The target is a bacterial protein containing a SpoU-type tRNA/rRNA methyltransferase domain. Its site is made mostly of loops, with some strand and helix, and is rich in arginine and lysine. The binder is an 84-residue minibinder that meets this surface mainly with its first and third helices.

Target sequence: MYHILMVVILDSIRSTYNVGSIFRTADAAGVEKIYLCGITPQPIDRFGRLRPQFTKVSLGAEKTVPWERVKSASALIDRLKKEKYHIIAVEQDRRAVAYTKFRAPKKTAVIFGNEVSGISNPILKKADKIIEIPMRGKKESLNVSVAAGIIMFSILYS

Starting binder sequence: MKTKEEKLEEKFEKIDDKLFLELLAASKESNEKGATVEEARAALKKIYNDYASKTSYPLLLESLAYIFEVVLDKAIEEIKDRNQ

The two are predicted to dock like this:
């Protein structure tokens, strides 16, 4: 039995609250690192100050979970593949398998996308696997921070 | 009480968000019309130039340029994917 090394890729998430919540959950789950891609807000503003909206929900997790700002999710994925990460995209897609049927490899990078538009098709095509959280009610999707919590704990505690 | 920088950051974030949404809409429209990379670049550049011309704040200019580059790169990826 070996531990899964998970990194998380946040591609174009716009809500500072969602990113902060994901940091708190990532700390609790044991995620190794978070990559903030594209327009995804950092914990700090352009003046170098901690964002109140972030810290209110993150409760300091930006100090315990390593993170890095990256301009291009596409380039980051290429780099992580060279580092032998298996790339997993979380999206409602006809190519997706239910997350409950997925077993993560030892080195796993998980992508979460924009709250409205999700993960772009070029990025989905770069993923080694697409997984979904099946919706059984009338809603078509979950808040991205909730989806992240489900997936992080499902993978890391499996 | 908010500091001067906190007030500026709130203002700048609203401008950043507005540019991002306008660029996304233009990118989607360009792709739906079958635009070339050059046509999409021109459309997005026009919107970016309008925003950049309205400010002299260096930290806002930096974020506007960053947003433009991020959206343009994704638009180019989508156009190339459409052509496969």

All structures here are predicted, and every binding outcome is computed from them rather than measured. Each step is compared with the baseline, the best design up to that point.

In the first step, Leu8Tyr and Leu21Trp together are a large predicted loss for binding. On helix 1, Tyr8 rests on target Phe47 as leucine does, while Trp21 reaches target Val116 in place of a glancing contact with Arg14. Binder Glu6 stops packing against target Arg49. Added bulk may disturb the helix's fit, but neither swap is tested alone.

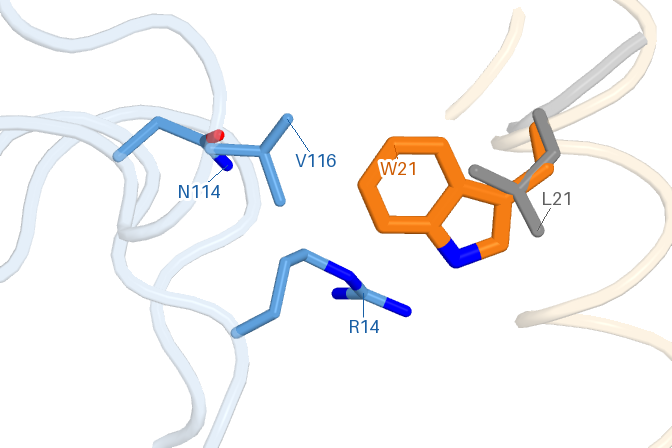
Leu21Trp near target Arg14, Asn114 and Val116, with the old side chain gray, the new one orange and target residues blue. The close-ups each come from a single predicted structure, whose polar contacts are dashed; the text follows the consensus of the predictions, so the two can differ.

When Tyr66Met is modeled, the complex is destabilized. Tyr66, on helix 3, hydrogen-bonds to the backbone of target Gly38 and packs against Gly38, Arg69 and Lys71. Methionine touches only target Ile39, and binder Glu6 also loses its hold on target Arg49. The missing ring and hydrogen-bond donor probably account for the decline.

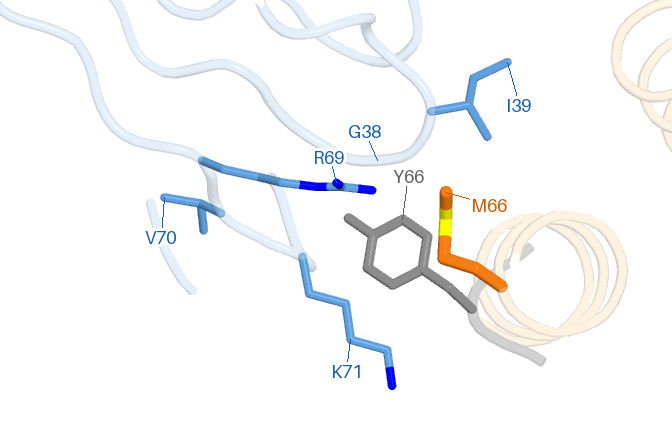
Tyr66Met with target Gly38, Ile39, Arg69, Val70 and Lys71.

The Tyr66Glu variant is predicted to bind the target worse. Glutamate forms a salt bridge with target Arg69 but gives up the tyrosine's packing and backbone hydrogen bond. A complementary charge appears to be a poor substitute for them.

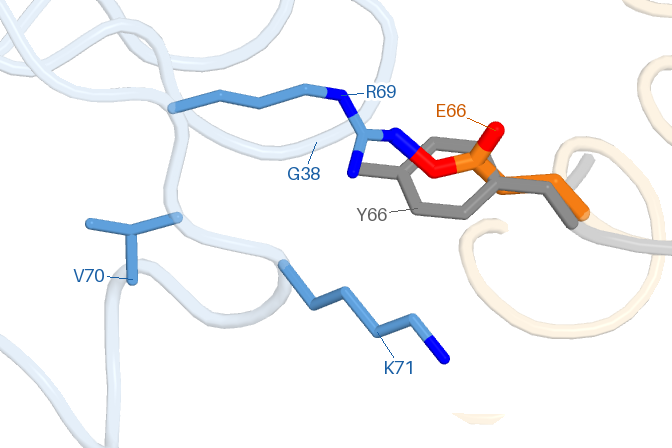
Tyr66Glu with target Gly38, Arg69, Val70 and Lys71.

For Glu9Asp with Asp81Phe, the computed verdict is beneficial. The shorter Asp9 keeps a salt bridge to target Arg46 and contact with Phe47, and it packs less against the like-charged Asp45, though it remains close. Near the end of helix 3, Phe81 gives up a hydrogen bond to target Asn121 and a salt bridge to Lys125, and lies against both residues and Pro122. A ring plausibly suits the nonpolar surface of proline and the lysine stem. Both swaps enter the baseline, their separate shares unresolved.

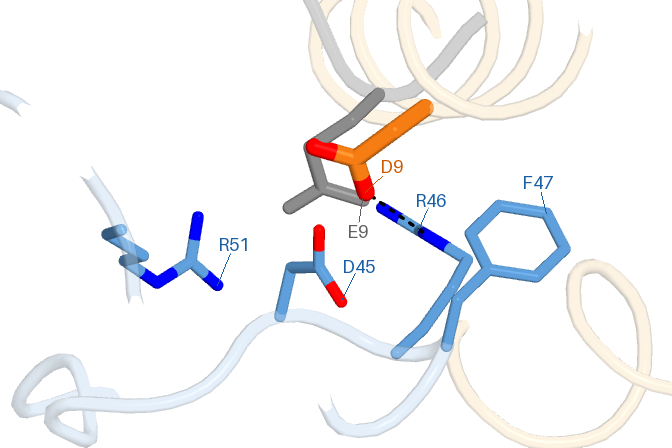
Glu9Asp with target Asp45, Arg46, Phe47 and Arg51.

For Tyr66Trp, the model expects binding to rise. Tryptophan preserves the hydrogen bond to the target's Gly38 backbone and the packing on Arg69 and Lys71, while exchanging packing on Gly38 for target Val70. The indole seems to offer a broader face without sacrificing a donor. Trp66 is carried forward.

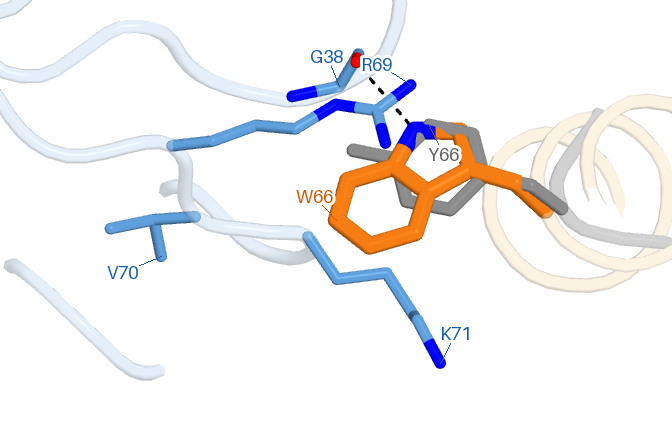
Tyr66Trp with target Gly38, Arg69, Val70 and Lys71.

Phe20Tyr, Glu22Lys and Glu77Asp together are predicted to enhance affinity. Tyr20 covers target Arg14 and Ile39 as phenylalanine does, and position 22 has no lasting contact in either form. Asp77 stays against target Pro122 and adds a hydrogen bond to target Ser74. Nearby, binder Asp73 gains a hydrogen bond and packing with target Ser72, and binder Lys74 bonds to target Ser12. This polar network may underlie the gain, and all three swaps join the baseline.

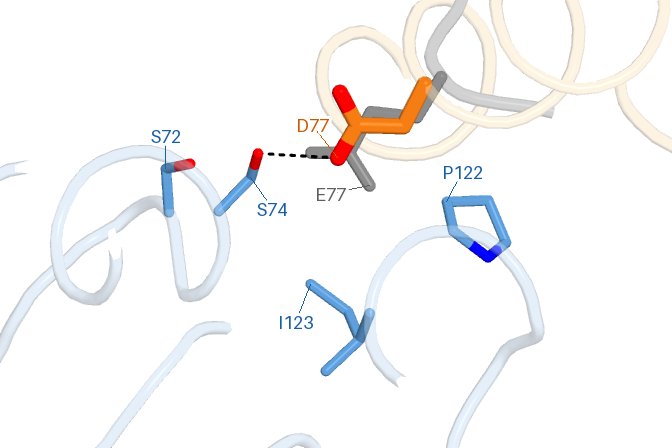
Glu77Asp with target Ser72, Ser74, Pro122 and Ile123.

The combination of Glu5Gln, Glu6Arg and Asp17Ser is a predicted loss for binding. Gln5 still touches target Phe47 but loses the salt bridge to Arg49, and Ser17 loses the one to target Arg14. Arg6 reaches target Pro52 but brings positive charge close to Arg49. All three swaps make helix 1 less acidic, which likely suits these arginines poorly.

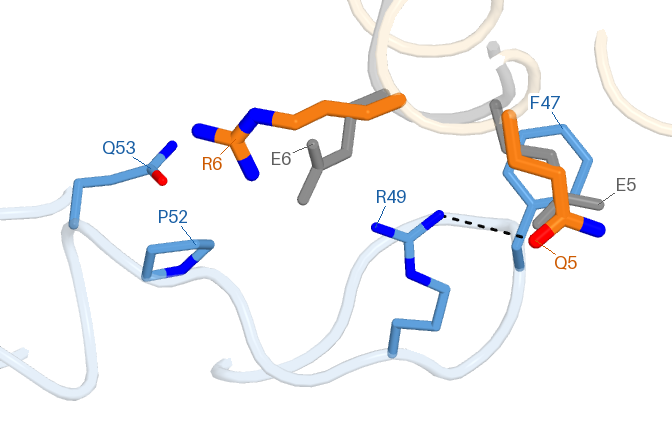
Glu5Gln and Glu6Arg with target Phe47, Arg49, Pro52 and Gln53.

Modeling Glu13Gln with Val70Leu destabilizes the complex. Gln13 replaces a salt bridge to target Arg51 with a hydrogen bond to Arg46. Binder Leu70 adds target Lys71 to its contact with Gly38, but Trp66 loses its backbone hydrogen bond and Asp73 leaves target Ser72. Either the lost charge or crowding on helix 3 could be responsible.

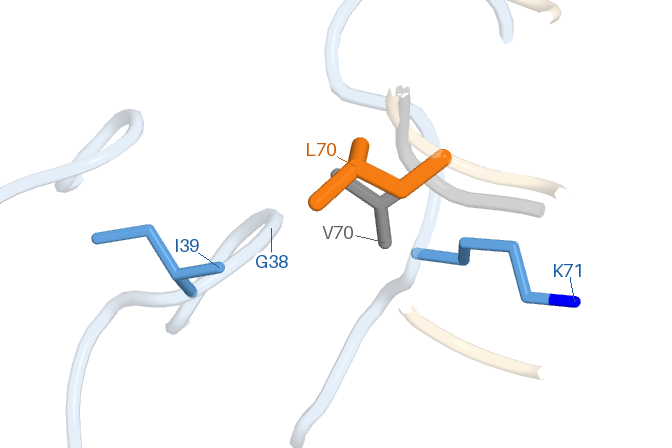
Val70Leu with target Gly38, Ile39 and Lys71.

The Glu6Leu and Glu13Leu variant is predicted to bind far worse. Its placement on the target is too uncertain for new contacts to be read. In the baseline, Glu6 only grazes target Arg49, whereas Glu13 pairs with Arg51. Losing that pair is a plausible cause, though the swaps are not separated.

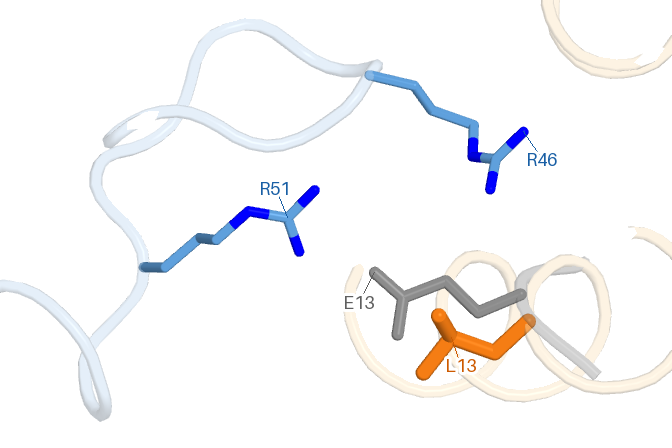
Glu13Leu, with the variant overlaid on the earlier design's pose, beside target Arg46 and Arg51.

For Phe12Gln with Phe81Leu, the computed verdict is strongly detrimental. Gln12 still lies on target Arg46, and Leu81 on target Asn121, Pro122 and Lys125. The unchanged partners leave the drop unexplained, although one or both rings may provide a closer fit than their replacements.

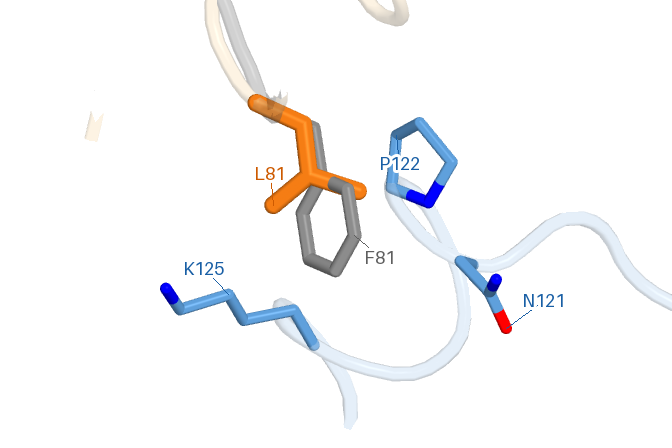
Phe81Leu with target Asn121, Pro122 and Lys125.

With Trp66Asp and Glu78Val, binding is expected to fall sharply. Asp66 forms salt bridges with target Arg69 and Lys71 but loses the indole's packing and hydrogen bond, while Val78 keeps the contact with target Pro122. Binder Glu69 and Asp73 also lose contacts with target Lys71 and Ser72, respectively. The result echoes Tyr66Glu, although Val78 may contribute.

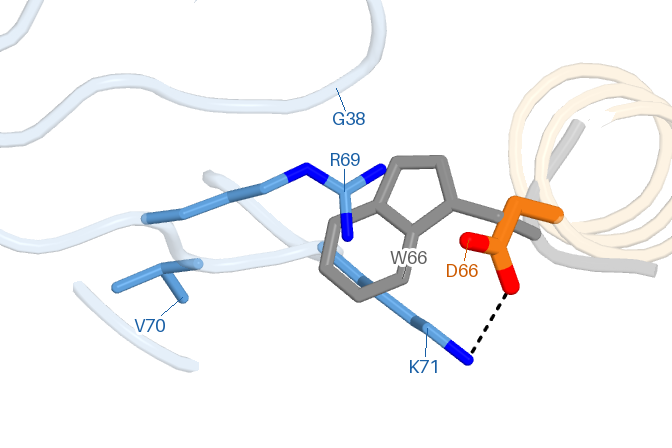
Trp66Asp with target Gly38, Arg69, Val70 and Lys71.

Leu59Tyr with Val70Tyr is predicted to reduce affinity. Tyr59 retains the leucine's contacts with target Arg46 and Phe47. Binder Tyr70 adds hydrogen bonds to target Asp11 and Ser12 and packs on Ile39 and Lys71, but binder Lys74 loses its bond to Ser12 and Asp73 its packing on Ser72. As with Leu70, a larger side chain may gain contacts at its neighbors' expense.

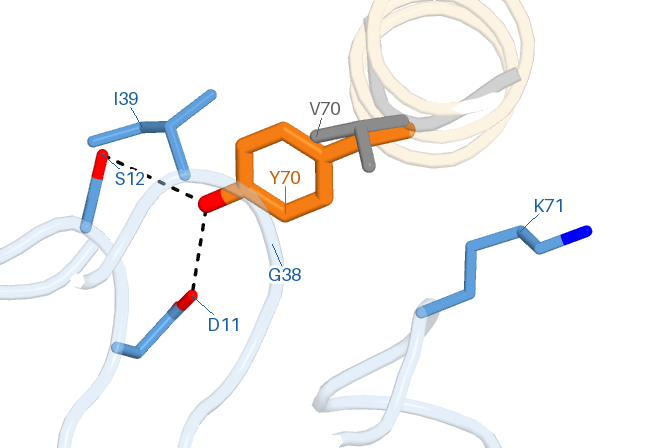
Val70Tyr with target Asp11, Ser12, Gly38, Ile39 and Lys71.

Asp9Glu, Glu13Asp and Asp77Glu together make little predicted difference to binding. The acids at positions 9 and 13 both bridge target Arg46 and Arg51. Glu77 loses the hydrogen bond to target Ser74, and binder Asp73 leaves target Ser72. Charge may matter more than length at these positions, or opposing effects may cancel. The baseline stays.

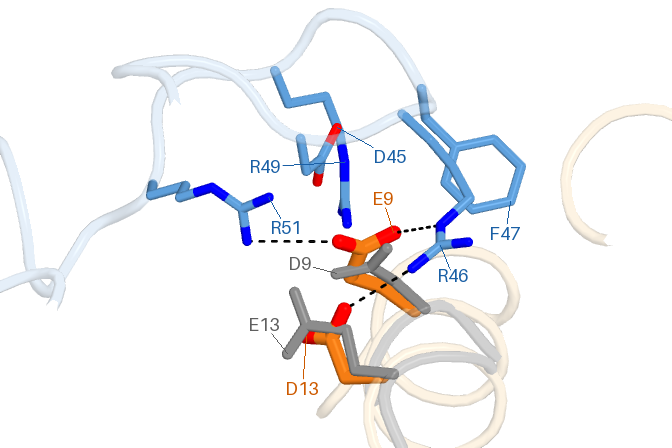
Asp9Glu and Glu13Asp with target Asp45, Arg46, Phe47, Arg49 and Arg51.

When Trp66Leu and Asp77Glu are modeled, the complex is greatly destabilized. Leu66 still touches target Arg69 and Lys71 but loses target Val70 and the Gly38 hydrogen bond. Glu77 again lacks the bond to target Ser74, and binder Glu69 and Asp73 lose contacts. Because Asp77Glu is tolerated in the preceding combination, removal of the indole is the likelier cause.

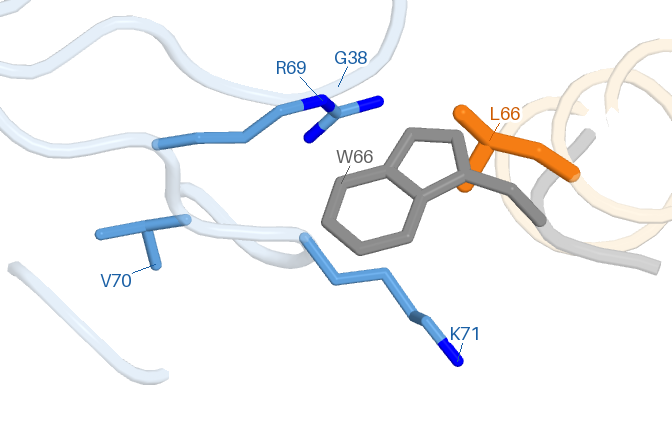
Trp66Leu with target Gly38, Arg69, Val70 and Lys71.

The variant with Asp17Trp, Ile67Thr and Gln84Leu is predicted to bind about as well as the baseline. Trp17 trades a salt bridge to target Arg14 for packing on Arg14 and Ile39. Thr67 loses a marginal contact with Ile39, Leu84 touches target Lys125 as glutamine does, and binder Asp9 gains hydrogen bonds with target Arg46. The new contacts may offset the lost charge pair, and the swaps are not kept.

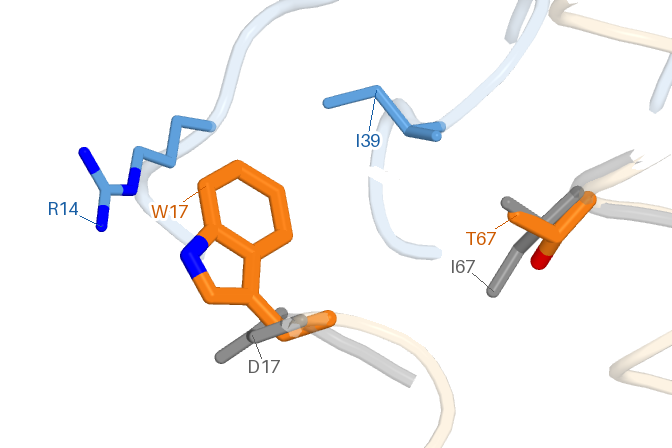
Asp17Trp and Ile67Thr with target Arg14 and Ile39.

The best design overall carries Glu9Asp, Phe20Tyr, Glu22Lys, Tyr66Trp, Glu77Asp and Asp81Phe. It is predicted to bind far better than the starting design, with a confidently modeled interface.

Final binder sequence: MKTKEEKLDEKFEKIDDKLYLKLLAASKESNEKGATVEEARAALKKIYNDYASKTSYPLLLESLAWIFEVVLDKAIDEIKFRNQ

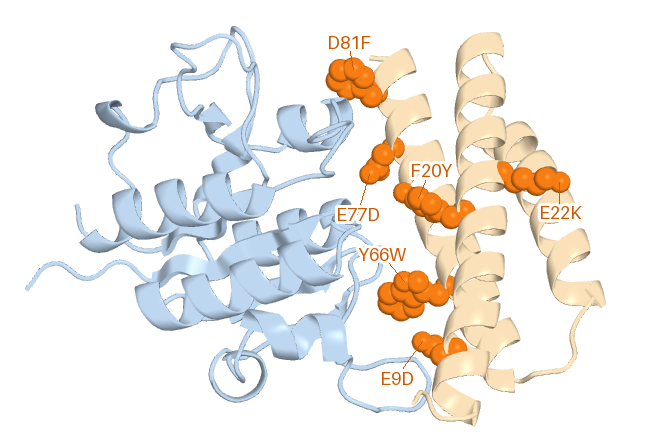
The whole final complex, with the target pale blue, the binder pale orange and side chains that differ from the start as orange spheres.

The predictions favor an acidic helix 1, with binder positions 5, 9, 13, 16 and 17 facing target Arg49, Arg46, Arg51 and Arg14. Either acid appears acceptable at 9 and 13. Beside these charges, Leu8, Phe12 and Leu59 pack around target Arg46 and Phe47, and Tyr20 covers Arg14 and Ile39.

On helix 3, the clearest preference is at position 66, for a large aromatic side chain able to donate a hydrogen bond to the target's Gly38 backbone, with tryptophan ahead of tyrosine. Evidence from combined swaps also favors a compact valine at binder position 70, polar residues at 73, 74 and 77 against the target's serines, and phenylalanine at 81 over target Pro122. The predictions argue against acidic or aliphatic residues at 66 and, less firmly, against extra bulk at 70, removing the charge at 13, or placing a positive residue beside target Arg49.